The target is a CheW-like domain-containing protein from Pseudomonadota.

Target sequence: MDQGKETMVRQLITFQVGAQCLGVDIMATREIRAWAPTTPLPHAAAYVRGVVNLRGTVLPVIDLSARLGWGDTDPSARHVIMVLQIGDRPHGLIVDAVNDIASIDENDVQPPPPIGMNADDELLDGITSVDGQMVMILNLERLARDFGEIEVAPLAA

Starting binder sequence: SKSKYKAKTATIKENGFITVDRADGDVVEFFVPKGDDYVKVIAILKENGQIVKASEFELVPKGETVIIDVADYKYKVTLNEDNTLTVELIKQ

The predicted pose of the binder on its target:
Amino acid sequence: MDQGKETMVRQLITFQVGAQCLGVDIMATREIRAWAPTTPLPHAAAYVRGVVNLRGTVLPVIDLSARLGWGDTDPSARHVIMVLQIGDRPHGLIVDAVNDIASIDENDVQPPPPIGMNADDELLDGITSVDGQMVMILNLERLARDFGEIEVAPLAA
Amino acid sequence: SKSKYKAKTATIKENGFITVDRADGDVVEFFVPKGDDYVKVIAILKENGQIVKASEFELVPKGETVIIDVADYKYKVTLNEDNTLTVELIKQ
């Protein structure tokens, strides 16, 4: 049996942030919904737009464009919140649109290009092509370290 | 109009989708990642080729049925003993 070359399929959900197409592992997805106003979270980093209560769970909502150094989002009902499991809790990411689910060959993933001011922070796992479009794969483990420091402090009764 | 609603059954496989057309022209897809003793199912609402809503992943043990709610419709999802998945729109 020839075991030297096996296809390693990975399934991504792809989405748009500005002109860029990104992807994450579909298994991280908890919910996708239209953007709605958030409750501001004081003292959080500028890219943290606030919190929402999702079926009894309070979770932070992140302006992903701002986190990537691509500029602040002015969100509206046309924007989408992707609720993703990042580390040990869900987080909402504001994105421009969600495109589709795509299968990729992990062996075709290439090192990511620099993406902005903090490209050496390794916010991307890699880059691949899906139907002729380049998709940048988001590094959720790296984001978990950033987002794990966001305090959603319980309100005193 | 010739809108017909019926249960759909598909063999679970990599990149497996079960598509249920709605009378309003929207499409709901049920995506099933691979699993041995159960499947996880996410229901995805597409409008104009883009994903506008998605359910949470639901665990469907073999031989069992769960209800998945997406976009104001409920779907009965059964993982059959022969590893096929049956999806049925519950009429509101």

All structures and effects described here are computed predictions, and none has been confirmed by experiment.

## Val52 to Leu

The binder's Val52, on its fifth strand, only grazes the target's Ile32, Arg33 and Ala34. With Val52 to Leu, binding is expected to fall sharply relative to the starting design, which remains the best so far. The model cannot place this variant on the target reliably, and the old contacts are too slight to explain why.

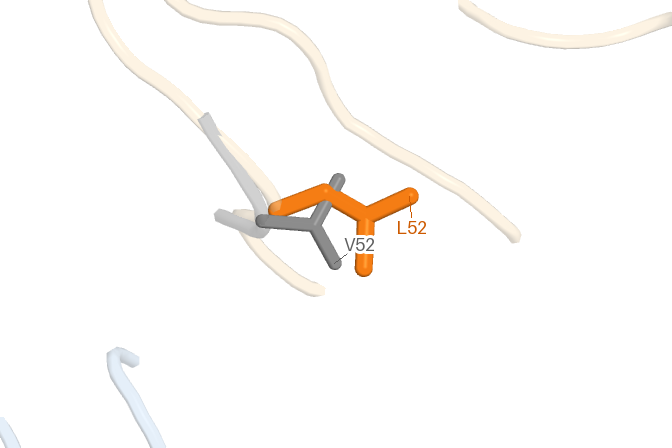
Val52 to Leu overlaid on the earlier pose, with the old side chain gray, the new one orange, and no target residue (blue in these close-ups) near enough to draw. Throughout, dashed lines are the polar contacts of just the one model drawn; the text goes by what most predictions agree on, which may be fewer bonds.

## Ile51 to Glu

The binder's Ile51 rests against the target's Ile13, Val98, Asn99 and Asp100, and its backbone hydrogen-bonds to that of Val98. Against the best design so far, Ile51 to Glu loses on predicted binding by a wide margin. No dependable complex emerges. A carboxylate here probably gives up hydrophobic packing while bringing negative charge close to the target's Asp100.

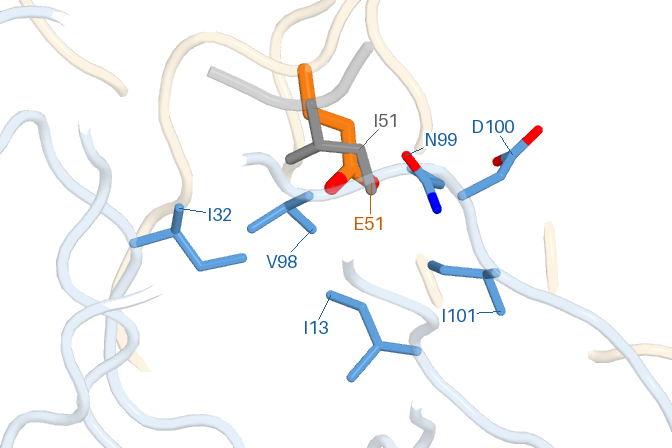
Ile51 to Glu overlaid on the earlier pose, with the target's Ile13, Ile32 and Val98 through Ile101.

## Gln50 to Glu

The binder's Gln50, also on the fifth strand, brushes the target's Ala97, Val98 and Asn99. The Gln50 to Glu variant is predicted to bind far less tightly than the best design so far. Its position on the target is uncertain. Since Glu and Gln are nearly the same shape, the new negative charge is the likely cause, perhaps because the target's Asp100 lies just along the strand.

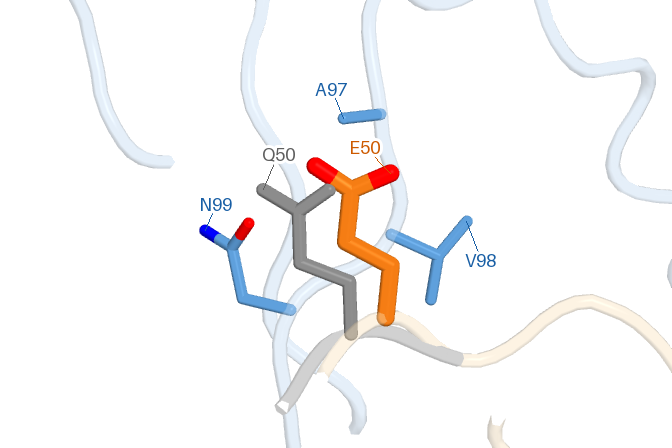
Gln50 to Glu, with the target's Ala97, Val98 and Asn99.

## Asn15 to Tyr

From a binder loop, Asn15 hydrogen-bonds to the target's Gln11 and Ser103. Asn15 to Tyr is expected to weaken the complex greatly. The model finds no convincing way to dock it. A bulky ring may be unable to reproduce the small amide's hydrogen bonds, or may disturb the loop itself.

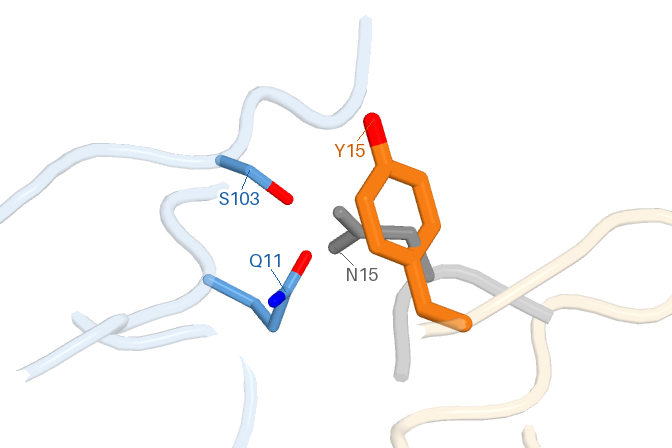
Asn15 to Tyr, with the target's Gln11 and Ser103.

## Positions 50, 52, 53 and 56

This variant combines Gln50 to His, Val52 to Asp, Lys53 to Leu and Glu56 to Gln. The first three positions make only glancing contact, Lys53 with the target's Ile32, while the binder's Glu56 forms salt bridges with the target's Arg30 and Arg55.

The result is predicted to be a much worse binder, with no trustworthy placement. A neutral Gln cannot keep those salt bridges, which may contribute, but no mutation is tested separately.

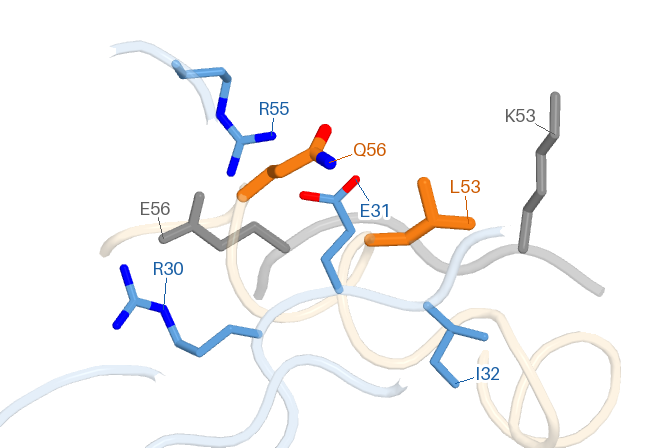
Glu56 to Gln and Lys53 to Leu overlaid on the earlier pose, with the target's Arg30, Glu31, Ile32 and Arg55.

## Lys53 to Arg

The binder's Lys53 just reaches the target's Ile32. With Lys53 to Arg, affinity is estimated to be higher, and this variant becomes the best design so far.

The new Arg lies against the target's Arg33. Both are positive, so any benefit plausibly comes from the larger, flatter side chain rather than from charge. Elsewhere, the binder's Lys40 replaces Pro33 against the target's Met27, and its Glu56 loses the salt bridge to the target's Arg55.

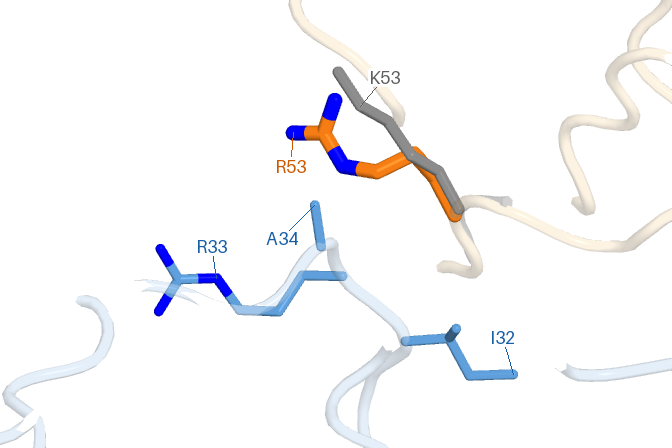
Lys53 to Arg, with the target's Ile32, Arg33 and Ala34.

## Positions 17, 42, 51 and 57

The mutations are Phe17 to Leu, Ile42 to Phe, Ile51 to Thr and Phe57 to Tyr. The binder's Phe17 contacts the target's Ile101, Ile42 meets Thr29, Ile51 sits along the Val98 strand, and Phe57 covers Ile26 and Met27.

Binding is expected to drop steeply from the best design so far, and the complex is left unresolved. Reshaping so much hydrophobic surface while adding hydroxyl groups probably spoils the fit, though the responsible mutation is unknown.

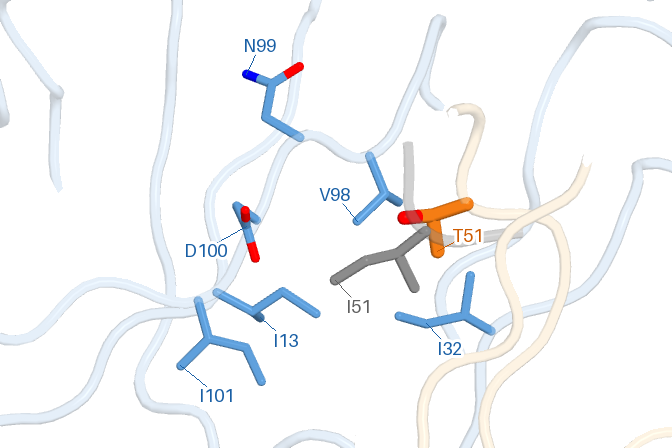
Ile51 to Thr, with the target's Ile13, Ile32 and Val98 through Ile101.

## Positions 42, 46, 50 and 57

This variant carries Ile42 to Val, Lys46 to Ile, Gln50 to Arg and Phe57 to Glu. The binder's Lys46 pairs with the target's Asp100, while Ile42 touches Thr29, Gln50 skims Ala97 through Asn99, and Phe57 lies on Ile26 and Met27.

It loses heavily on predicted binding to the best design so far, and yields no credible bound structure. Removing a salt bridge and putting a charge on a hydrophobic patch could each be costly, but the effects cannot be separated.

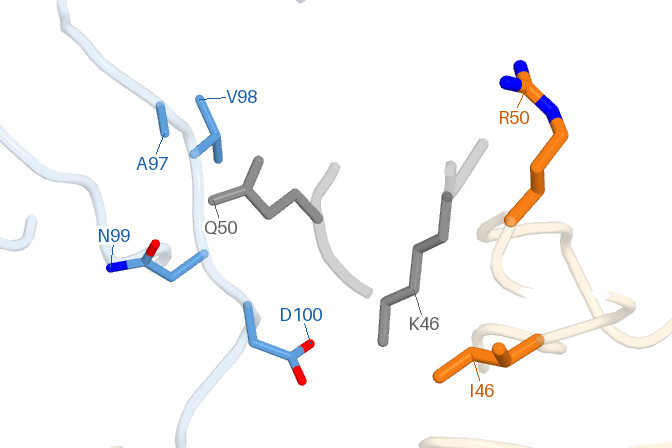
Gln50 to Arg and Lys46 to Ile overlaid on the earlier pose, with the target's Ala97 through Asp100.

## Ile42 to Met

On the binder's fourth strand, Ile42 rests on the target's Thr29. The Ile42 to Met variant is predicted to bind more tightly, and it takes over as the best design so far.

Met42 keeps that contact and also reaches the target's Ile26, suggesting that a longer, flexible chain fills this hydrophobic site better. Neighbouring contacts shift too. The binder's Pro33 displaces Lys40 at the target's Met27, and its Ile51 trades the target's Asn99 for Ile101. The binder's Glu56 regains the target's Arg55 but packs less against Arg30.

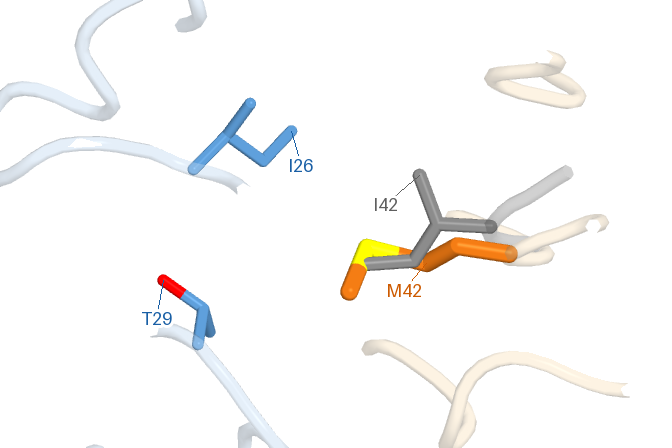
Ile42 to Met, with the target's Ile26 and Thr29.

## Gln50 to Lys

The binder's Gln50 still sits loosely beside the target's Ala97, Val98 and Asn99. Gln50 to Lys is expected to leave the strength of the complex about unchanged, and it is not kept.

Lys50 hydrogen-bonds to the target's Asn99, and the binder's Glu56 settles against the target's Arg30. A hydrogen bond at the edge of an interface competes with water, which may be why it adds little. Still, Lys is tolerated where Glu was not.

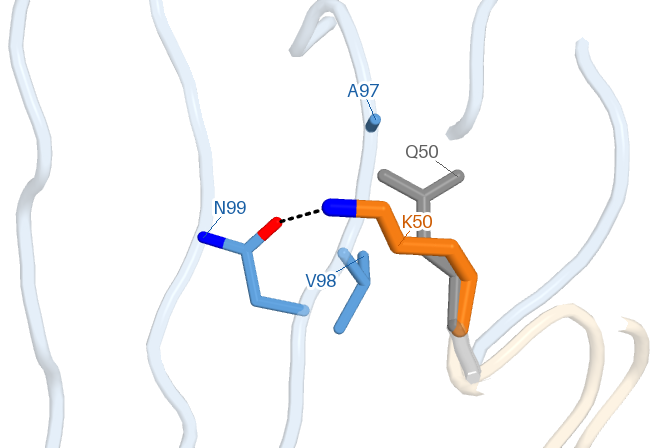
Gln50 to Lys, with the target's Ala97, Val98 and Asn99.

## Positions 17, 46, 50 and 54

The mutations are Phe17 to Glu, Lys46 to Arg, Gln50 to Asp and Ala54 to Leu. The binder's Phe17 meets the target's Ile101, Lys46 pairs with Asp100, and Gln50 borders Asn99. The binder's Ala54 sits against the target's Ile32, and their backbones are hydrogen-bonded.

This is predicted to be a far worse binder than the best design so far, and the model cannot settle on a complex. Asp50 echoes the unfavorable Glu50, Glu17 puts charge against a hydrophobic residue, and Leu54 may crowd the paired backbones. Any of these could be responsible.

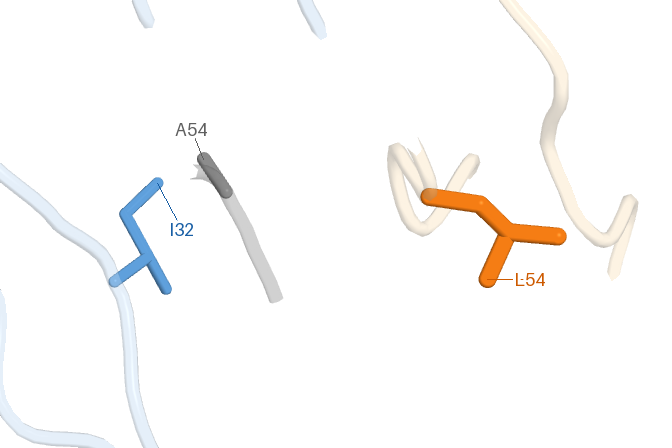
Ala54 to Leu overlaid on the earlier pose, with the target's Ile32.

## Positions 33, 40, 46 and 52

This variant combines Pro33 to Leu, Lys40 to Arg, Lys46 to Arg and Val52 to Leu. The binder's Pro33 touches the target's Met27, Lys40 has no stable contact, Lys46 pairs with Asp100, and Val52 grazes Ile32 and Arg33.

Its affinity is estimated to exceed that of the best design so far, so all four mutations are carried forward.

Leu33 now meets the target's Gln11, while Arg40 takes over Met27. Arg46 keeps the salt bridge to the target's Asp100 and adds a hydrogen bond to the backbone of Asn99, as its broad guanidinium group allows. The binder's Phe31 gains contact with the target's Ile101, and its Glu29 no longer sits near the like-charged Asp100. The binder's Ile51 returns from the target's Ile101 to Asn99, and its Glu56 leaves Arg55 to lie against Arg30.

The gain belongs to the set as a whole. Leu52 remains only marginally in contact, and the contacts do not explain why it is tolerated here after faring so poorly alone.

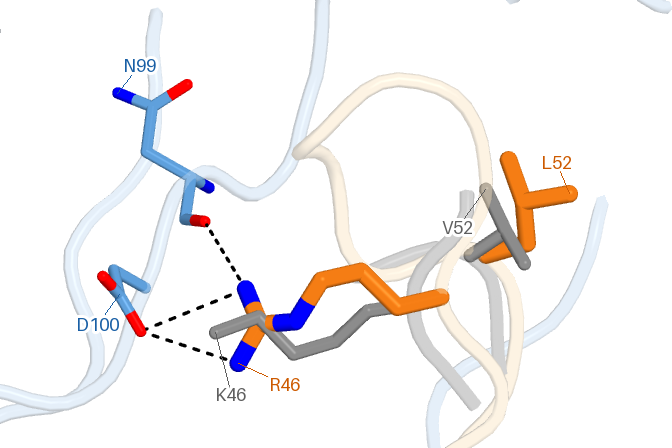
Lys46 to Arg and Val52 to Leu, with the target's Asn99 and Asp100.

## Lys6 to Tyr

Lys6 lies in a binder loop and makes no lasting contact with the target. With Lys6 to Tyr, binding is expected to stay level with the best design so far, which is retained. Tyr6 does not engage the target either, so its ring presumably has nothing to add.

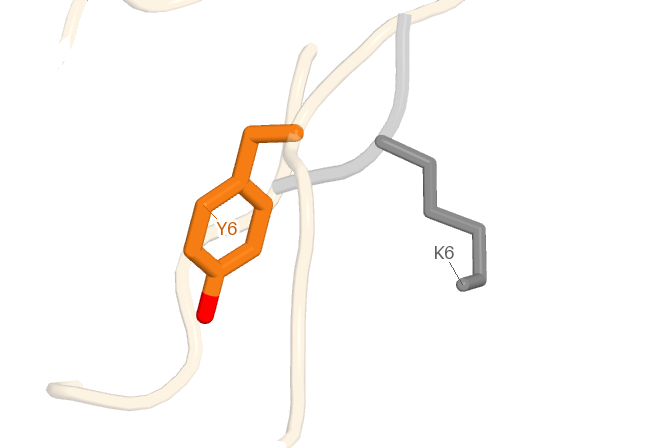
Lys6 to Tyr, with no target residue near enough to draw.

## Glu81 to Lys

The binder's Glu81 is another loop residue without a consistent partner on the target. Glu81 to Lys roughly ties on predicted binding with the best design so far and is set aside. Lys81 finds no partner either, suggesting that charge matters little at this spot.

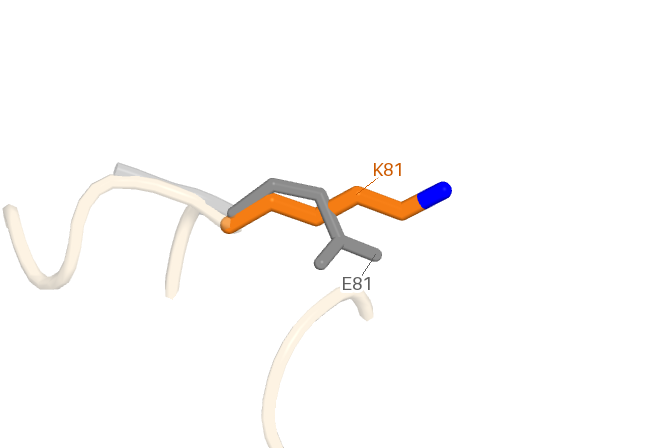
Glu81 to Lys, with no target residue near enough to draw.

## Gln50 to Lys, revisited

Gln50 to Lys is now made in the updated binder, where Gln50 still brushes the target's Ala97, Val98 and Asn99. The variant is predicted to bind about as tightly as the best design so far, and Gln stays. The hydrogen bond to the target's Asn99 appears again, and again seems to be worth little.

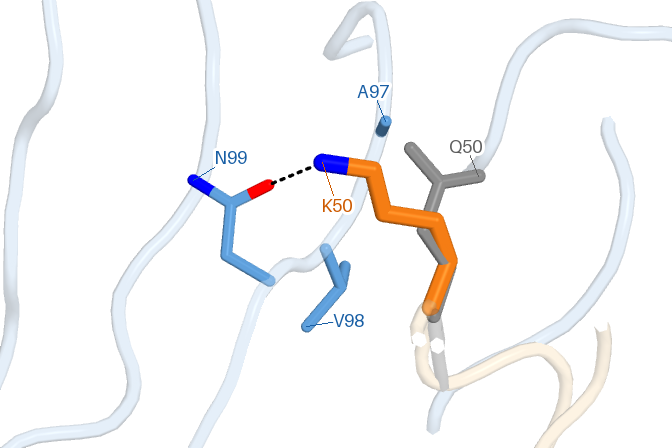
Gln50 to Lys, with the target's Ala97, Val98 and Asn99.

## Leu33 to Arg

The binder's Leu33, on its third strand, rests against the target's Gln11. Leu33 to Arg is expected to leave the complex about as strong, so Leu is retained. The new Arg hydrogen-bonds to the target's Gln11 and reaches Met27. These contacts may simply offset the lost Leu packing and the cost of restraining a long, charged side chain.

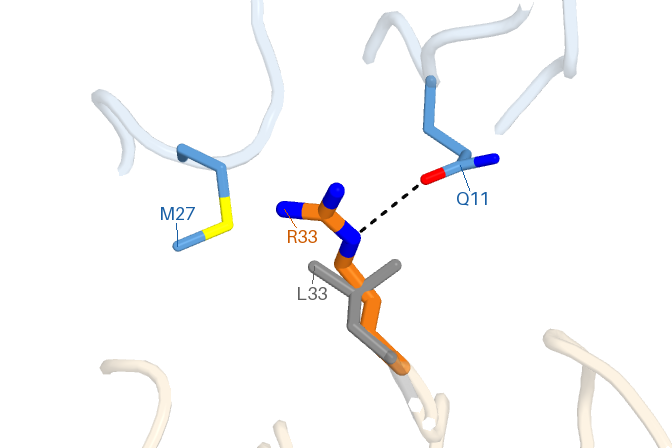
Leu33 to Arg, with the target's Gln11 and Met27.

## Positions 17, 33, 40 and 46

The mutations are Phe17 to Tyr, Leu33 to Tyr, Arg40 to His and Arg46 to Gln. The binder's Phe17 contacts the target's Ile101, Leu33 meets Gln11, Arg40 lies on Met27, and Arg46 engages Asp100 and the Asn99 backbone.

This is expected to be a much worse binder than the best design so far, and its placement is unreliable. Gln46 cannot form the salt bridge and the added rings may fit poorly, but no single cause can be picked out.

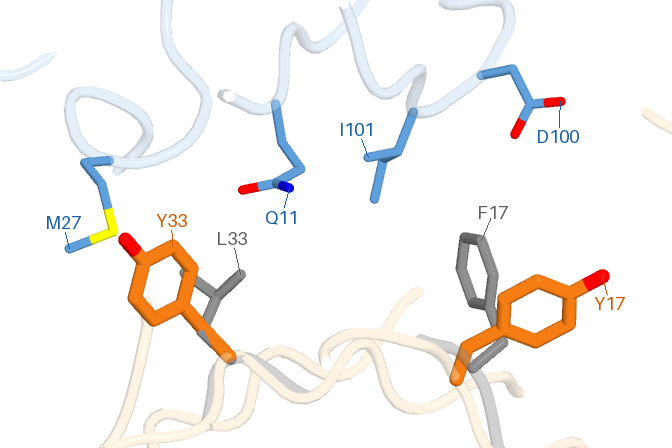
Leu33 to Tyr and Phe17 to Tyr overlaid on the earlier pose, with the target's Gln11, Met27, Asp100 and Ile101.

## Arg53 to Tyr

In the current binder, Arg53 only skims the target's Ile32, Arg33 and Ala34. With Arg53 to Tyr, affinity is estimated to be close to that of the best design so far, and Arg stays. Tyr53 lightly touches the target's Glu31 and Ile32, and the binder's Ile51 gains contact with Ile32. The tie suggests that a large, flat side chain serves here with or without a charge.

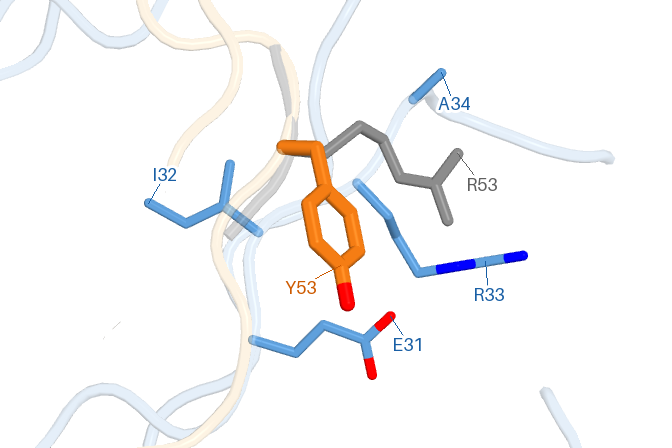
Arg53 to Tyr, with the target's Glu31 through Ala34.

## The final design

The best design overall carries Pro33 to Leu, Lys40 to Arg, Ile42 to Met, Lys46 to Arg, Val52 to Leu and Lys53 to Arg. It is predicted to bind far better than the starting design, and its interface is modelled with confidence.

Final binder sequence: SKSKYKAKTATIKENGFITVDRADGDVVEFFVLKGDDYVRVMAILRENGQILRASEFELVPKGETVIIDVADYKYKVTLNEDNTLTVELIKQ

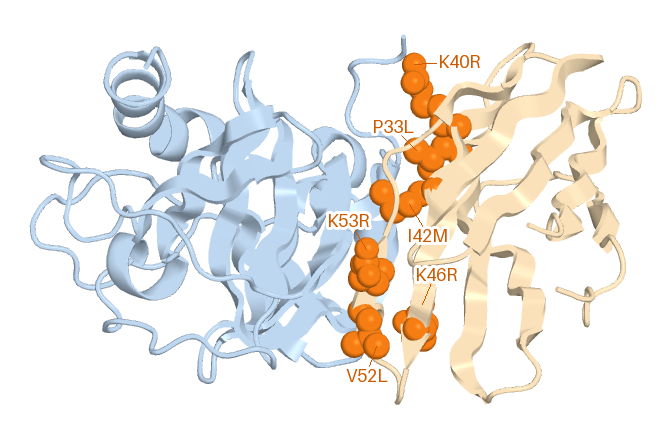
The final complex, with the target pale blue, the binder pale orange and the side chains that differ from the start as orange spheres.

## What the predictions favor

The predictions favor a binder that pairs its backbone with the target's: Ile51 with the target's Val98, Ala54 with Ile32, and Glu56 with Arg30. Hydrophobic side chains cover the adjoining surface. The binder's Phe17, Phe31 and Ile44 meet the target's Ile101, while its Phe31, Met42 and Phe57 meet Ile26. Flexible Met is preferred to Ile at binder position 42, and the target's Met27 is covered by the binder's Phe57 and Arg40.

Complementary charges accompany this packing, with the binder's Arg46 facing the target's Asp100 and its Glu56 facing Arg30, though neither pair is tested alone. There is more freedom at binder position 33 (Leu or Arg), 50 (Gln or Lys) and 53 (Arg or Tyr), and the mutations at 6 and 81 make little difference.

The predictions argue against acidic residues at binder positions 50 and 51, near the target's Val98 to Asp100 stretch, and against Tyr at 15. Leu52 is tolerated only in the later combination. Combinations that replace Phe17 or Phe57, or remove the charge at 46 or 56, all fare poorly, so those side chains are best kept, even though their individual contributions remain uncertain.